Refining a nanobody against a gamma-glutamylcyclotransferase

How can a small protein hold on to a mostly helical surface where greasy and aromatic side chains lie among charged ones? It has to cover the nonpolar patches without leaving polar groups buried and unpaired. That is the problem posed by this site on a gamma-glutamylcyclotransferase from Microbacteriaceae.

The target sequence: MLDQPGVDDDAARTTHDVFSFGTLRQGSVQQAIYGGPVPTVPDSLVGWRLTTVRITDPAVIAASGSDEHPGIERSGDPADRVDGGVLTLDDGGLAATDRYESVGYERTSVVLASGREAWIYVPRPGVDA

The starting nanobody: QVQLVEYGGGSVQAGGYLRLSCVASGSTSGIGIMGWYRQAPGKERELVASIFRDGVTKYADSVKGRFTISRDNAKNTVYLQMNSLKPEDTAVYYCAAGDPRAPGGVYWGQGTQVTVSS

This is the structural model for those sequences.
């Protein structure tokens, strides 16, 4: 009995959702990565919290207006949440996002506050950031 | 933090060419993408070309076939070769760098003027 051919269409997703609380939401970044804007809607990540990296260089603080910049970590507390946005991407857009995020980080799937499944980028296991 | 400095701007006649360079210094290891944007007076800043760390490129439709972005990782430098220049290419050209880990995330140079006369 012949194997049925694998389908290129959808049993596989034709779109991919990526959650970002950061620069992927910025129009200039989307232009550089994707060639133009992509659909981006608000959402939240539950059970995670923002972390803070302190910036001490006075010139950077003056330019950015902040001596802190956010990171993200899983807290395990359902009362914690991180607000952000979900980018809806085709296969090429997901590959470009992987390329942008890639050093030391990998995609993992989560369910957002909306119930939507989305990718986030986290440090690879066993690699110090 | 990252500092970006552009070089190579100037004035040329239509049909001419220029090569811009952008030298990055500081904490450059987290940069995932670099690119060139331009802004003409009274217009919004627009992407011209971008290049990922691994060398994959993107171009605005208006410059495809005429402009080439490239990088030299040993020198932390990105280049924009601009051929077949047109008066509508006249703008201030900005180098930019994106770092997915930094909270401000995008760094900008101070810009270099390109003027193309007919």
């Amino acid at each position: 009995m012949l194997d049925q051919p694998g389908v290129d269409d959808d049993a596989a997703r034709t779109t991919h959702d990526v959650f970002s609380f950061g620069t992927l939401r910025q129009g200039s970044v989307q232009q550089a990565i994707y060639g133009g804007p992509v659909p981006t809607v608000p959402d939240s990540l539950v059970g995670w919290r923002l972390t803070t990296v302190r910036i001490t260089d006075p010139a950077v603080i003056a330019a950015s207006g902040s001596d802190e910049h956010p990171g993200i970590e899983r807290s395990g507390d359902p009362a914690d949440r991180v607000d952000g946005g979900v980018l809806t991407l085709d296969d090429g857009g997901l590959a470009a996002t992987d390329r942008y995020e890639s050093v030391g980080y990998e995609r993992t799937s989560v369910v957002l506050a909306s119930g939507r499944e989305a990718w986030i980028y986290v440090p690879r296991p066993g690699v110090d950031a | 933090q990252v500092q970006l400095v552009e070089y190579g701007g100037g004035s040329v006649q239509a049909g001419g060419y220029l090569r811009l360079s952008c030298v990055a210094s500081g904490s450059t290891s987290g940069i995932g993408i670099m690119g060139w944007y331009r802004q003409a007076p009274g217009k919004e800043r627009e992407l011209v070309a971008s290049i990922f760390r691994d060398g994959v490129t993107k171009y605005a439709d208006s410059v495809k076939g005429r402009f080439t972005i490239s990088r030299d990782n040993a020198k932390n430098t990105v280049y924009l070769q601009m051929n077949s220049l047109k008066p509508e290419d006249t703008a201030v050209y900005y180098c930019a760098a994106g770092d997915p880990r930094a909270p401000g995330g995008v760094y900008w140079g101070q810009g270099t003027q390109v003027t193309v006369s007919s």

Numbering runs sequentially along each chain, not by an antibody scheme. All structures and binding effects here are computed, so treat them as plausible guesses rather than measurements. Each step edits the parent sequence, meaning the best nanobody so far, and is compared with it.

We begin with D54A in CDR2, and the predicted effect is strongly negative. The aspartate lies against target R99 and forms a salt bridge with it. Alanine keeps no stable contact, and the nanobody shifts on the target, which suggests that the charge pair helps fix its position. We keep D54.

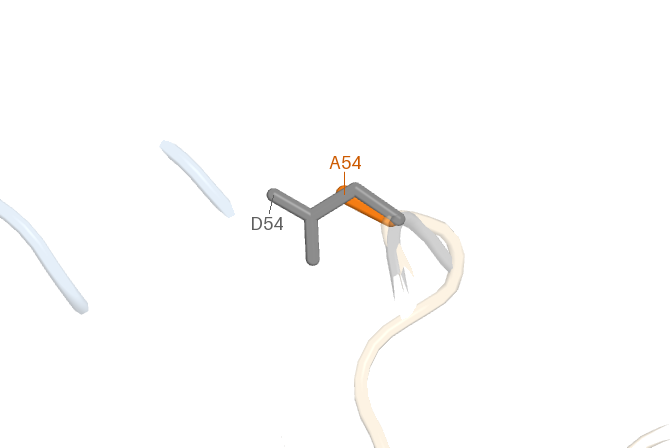
D54A, with no target residue near enough to draw; close-ups show the old side chain in gray, the new in orange and target residues in blue. Dashes in these pictures mark polar contacts in a single prediction; only those that persist from model to model count as bonds in the text.

The next step is G105L in CDR3, with a negative predicted effect. Glycine only grazes target T23, and leucine merely adds a glancing contact with target Q26. Meanwhile, binder R101 loses its salt bridge to target E101. The added bulk may disturb the loop, and the edit is dropped.

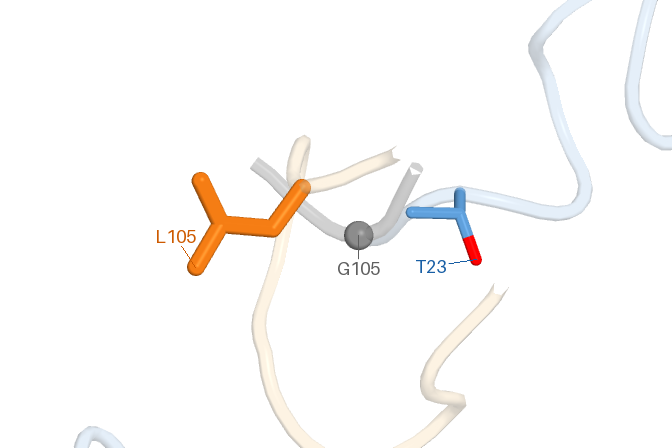
G105L beside target T23.

For S29F+D99N, the predicted effect is positive. In CDR1, serine has no lasting contact, whereas phenylalanine rests against target V60, S64, H69 and V103, a largely nonpolar patch suited to a ring. In CDR3, position 99 goes from brushing target Y100 to making a backbone hydrogen bond with target T23, which binder V106 now also contacts. We cannot divide the credit between the edits, and both enter the parent sequence.

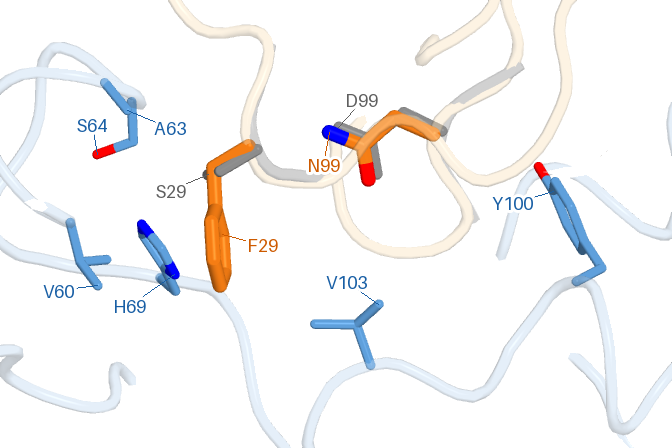
S29F+D99N with target V60, A63, S64, H69, Y100 and V103.

With R101N in CDR3, the predicted effect is neutral. Arginine forms a salt bridge and a hydrogen bond with target E101 and leans on target Y105. Asparagine gives up the charge pair, but still hydrogen-bonds to E101 and touches both Y105 and target F21. Binder T28 and P100 gain backbone bonds to target S64 and T23, respectively, and binder F29 reaches target I55. Gains and losses seem to cancel, so the parent sequence stands.

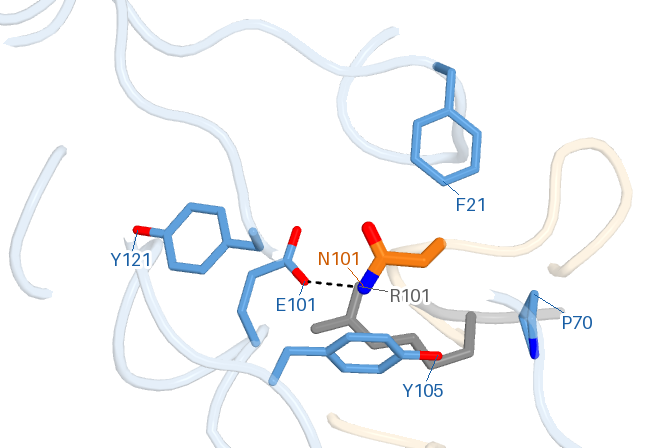
R101N among target F21, P70, E101, Y105 and Y121.

P100S, also in CDR3, has a strongly negative predicted effect. Proline sits against target Y100 and E101, while serine keeps only Y100. Proline also restricts its own backbone, so the edit may cost loop shape as well as contact. It is discarded.

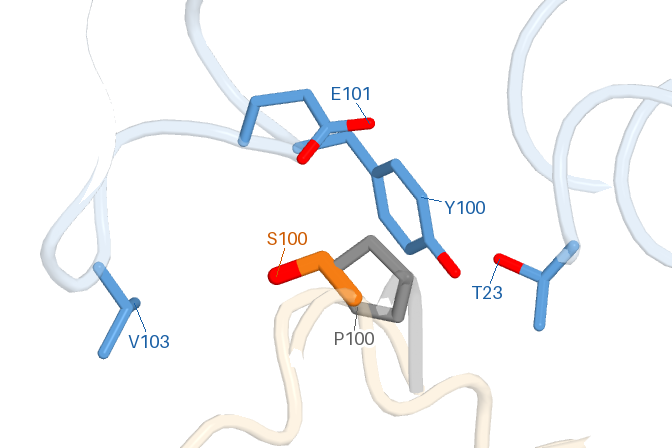
P100S near target T23, Y100, E101 and V103.

The predicted effect of P100Q is strongly negative too. With a long, flexible amide replacing the ring against target Y100 and E101, no reliable binding arrangement emerges. There are no new contacts to interpret, and proline stays.

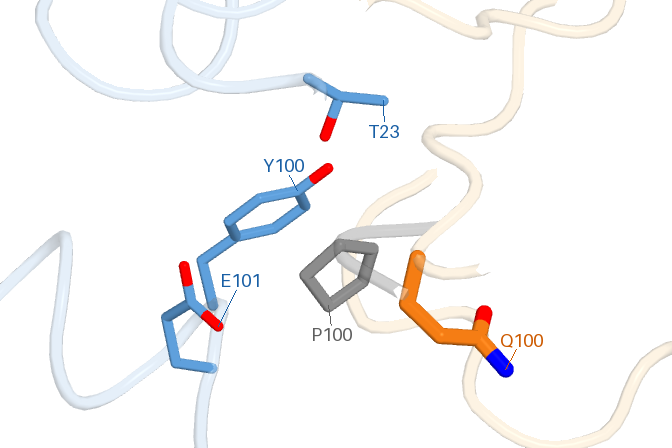
P100Q, overlaid on the parent complex, with target T23, Y100 and E101.

R53K in CDR2 comes out neutral in the prediction. Arginine lies against target V103, which lysine only skims. Both are long and positively charged, and that contact appears to matter little. We retain arginine.

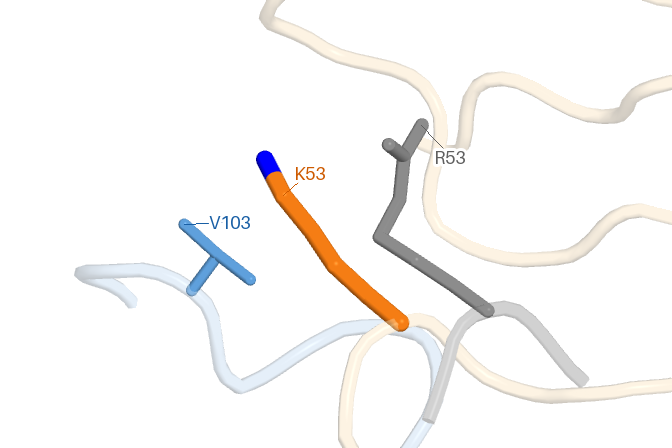
R53K beside target V103.

For G32H in CDR1, the predicted effect is strongly negative. Glycine is in slight contact with target Y100. The variant binds differently in the model, with histidine against target V46 and A113 and hydrogen-bonded to the backbone of target L112. The original arrangement may lack room for a ring here. Glycine remains.

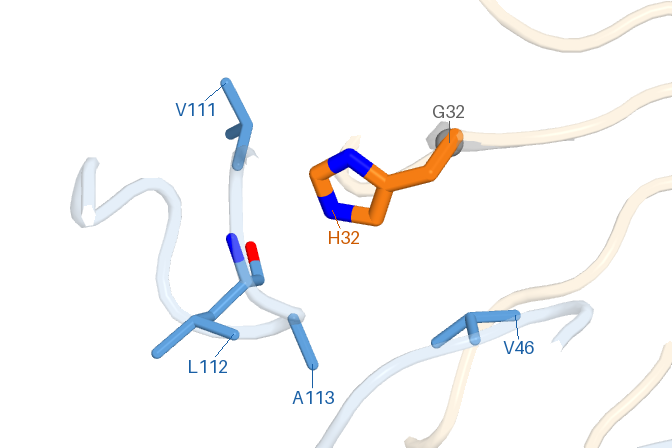
G32H with target V46, V111, L112 and A113.

The pair R53L+P100K gives a strongly negative predicted effect. The nanobody sits differently: position 53 trades target V103 for V111, and position 100 leaves target Y100 and E101 for R81. The earlier proline edits make P100K a plausible cause, but this step does not isolate it. Neither edit is kept.

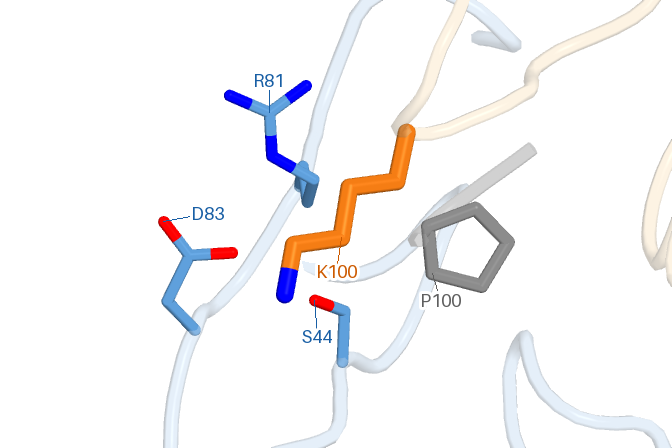
P100K, from R53L+P100K, with target S44, R81 and D83.

Next comes F29L+R101I, whose predicted effect is strongly negative. Leucine retains only a faint contact with target V103 from the patch that phenylalanine covers. Isoleucine touches target P70 and Y105 but cannot offer target E101 a polar side chain. Either loss could matter, and we discard both edits.

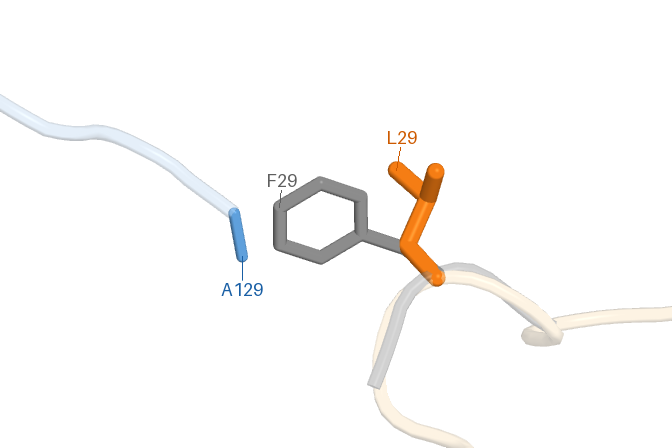
F29L, from F29L+R101I, with target A129.

With F52D+P100L, the predicted effect is again strongly negative, and no dependable complex forms in the model. Binder F52 in CDR2 normally nestles among target I33, A96, R99 and Y100, where a small charged group would be a poor substitute for a ring. The proline against target Y100 and E101 goes at the same time, so the cause is unresolved. The parent sequence is unchanged.

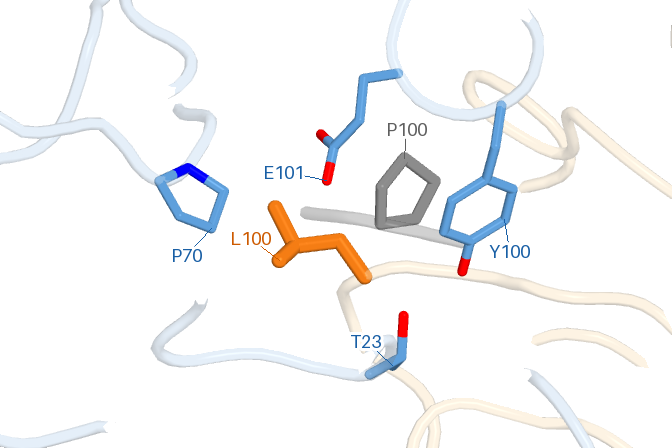
P100L, from F52D+P100L, overlaid on the parent complex with target T23, P70, Y100 and E101.

G98F in CDR3 has a positive predicted effect. Glycine scarcely reaches target Y100, but phenylalanine fits against target S28, V29, A32 and Y100. The ring probably fills an empty space and shields nonpolar surface from water. This single edit joins the parent sequence.

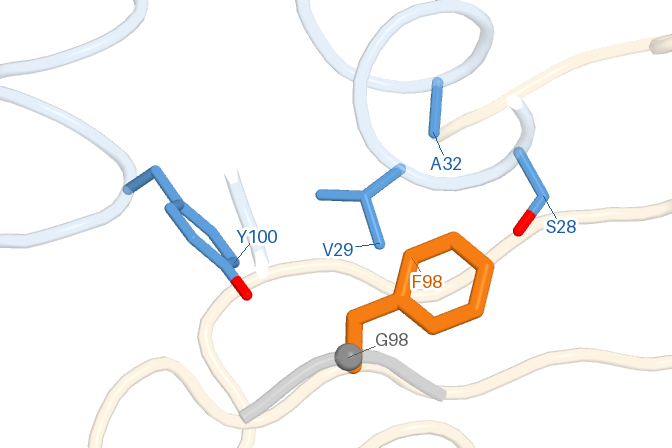
G98F with target S28, V29, A32 and Y100.

We now revisit R101N, and this time the predicted effect is positive. As before, asparagine exchanges the salt bridge for a simple hydrogen bond to target E101, keeps target Y105 and adds target F21. Relative to the current parent sequence, binder N99 gains backbone hydrogen bonds to target T23 and Y100, and binder P100 gains one to T23. The two trials of this edit differ only by G98F, so the ring may help the loop settle around the shorter side chain. We carry N101 forward.

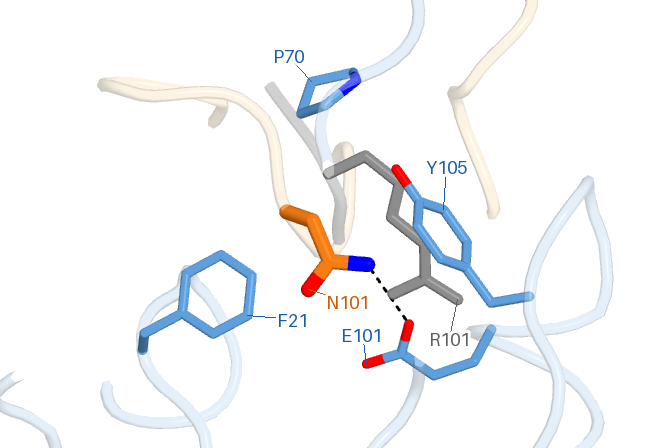
R101N with target F21, P70, E101 and Y105.

For G32N+G105E, the predicted effect is strongly negative. Asparagine meets target Y100 and hydrogen-bonds to the backbone of target R99 and Y100, while glutamate, like glycine, only grazes target T23. Binder A102 and P103 reach target F21, and binder L47 gains a backbone bond to target Q31. However, binder F29 loses target H69 and V103, and binder I33 loses target A32. The new bonds apparently do not repay the lost packing. Both glycines stay.

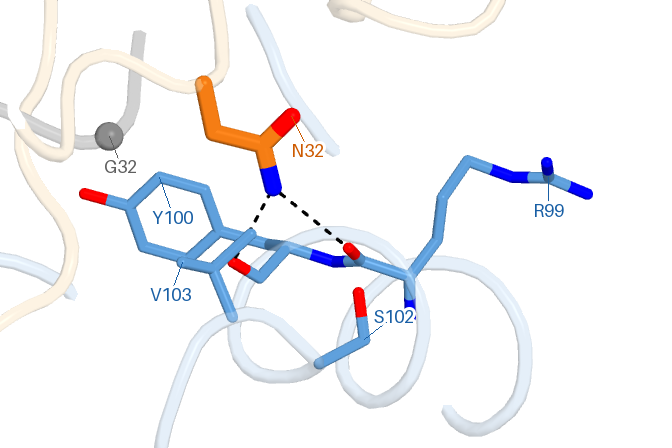
G32N, from G32N+G105E, with target R99, Y100, S102 and V103.

N99R makes essentially no predicted difference. Arginine keeps the backbone hydrogen bonds to target T23 and Y100, which may explain why such a different side chain is tolerated. Binder F29 loses target H69 and binder P100 loses its bonds to T23, without an evident cost. We keep asparagine.

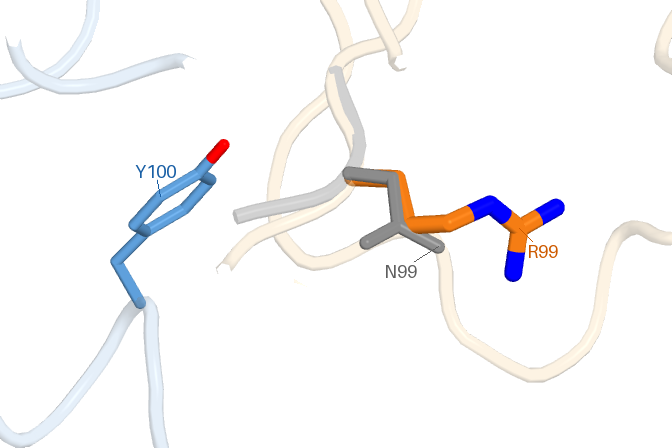
N99R beside target Y100.

The predicted effect of G26N+I33T, both in CDR1, is negative. Glycine lightly touches target S64 and G65, whereas asparagine finds no regular partner. The smaller, more polar threonine keeps target I33 and Y100 but loses target A32. Binder F29 also comes away from target V60, H69 and V103, so one or both edits may displace the loop. Neither is adopted.

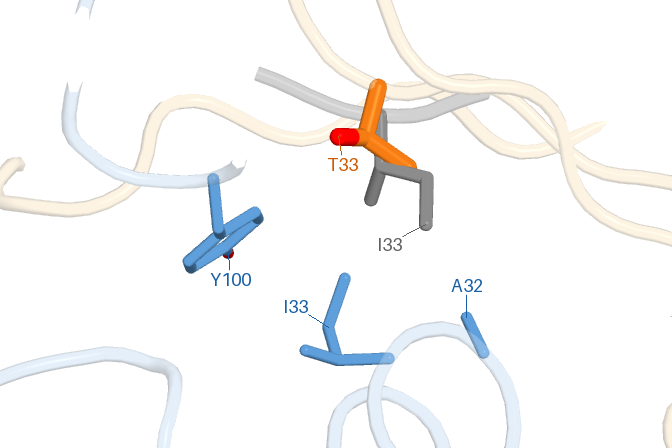
I33T, from G26N+I33T, with target A32, I33 and Y100.

The best design is therefore S29F+G98F+D99N+R101N. It is predicted to bind far better than the starting nanobody, and its interface is modelled with confidence.

Its sequence: QVQLVEYGGGSVQAGGYLRLSCVASGSTFGIGIMGWYRQAPGKERELVASIFRDGVTKYADSVKGRFTISRDNAKNTVYLQMNSLKPEDTAVYYCAAFNPNAPGGVYWGQGTQVTVSS

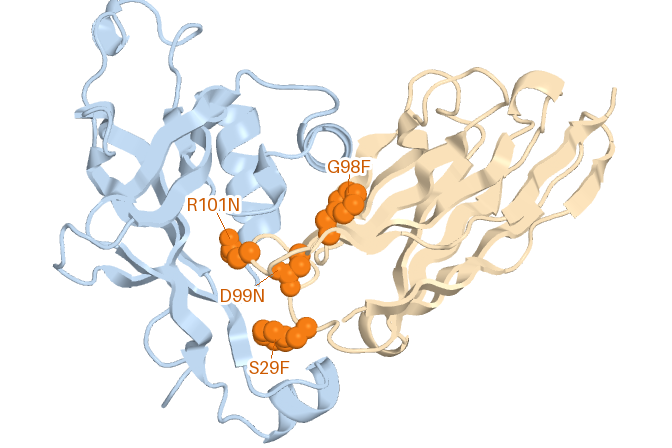
The final complex, with the target in pale blue, the nanobody in pale orange and the side chains that differ from the start as orange spheres.

What does this target want? The predictions favor nonpolar side chains around its Y100 and the neighbouring helix: binder F98 against target S28, V29, A32 and Y100, with binder I33 and F52 against target I33 and Y100. They also favor a ring at binder position 29, over target V60, S64, H69 and V103. The evidence is clearest for F98, since the other three positions change only in paired edits. Framework residues Y37, L47 and W108 of the binder add contacts along target S28, Q31 and A32, but remain untested.

The favored polar pattern is an acid at binder 54 facing target R99, a small amide at binder 101 facing target E101 once F98 is present, and backbone hydrogen bonds from CDR3 to target T23 and Y100. Binder 53 accepts either arginine or lysine, and binder 99 either asparagine or arginine. The predictions argue against replacing binder P100, removing the acid at 54, adding bulk at binder G32 or G105, and making edits that pull binder F29 off its patch.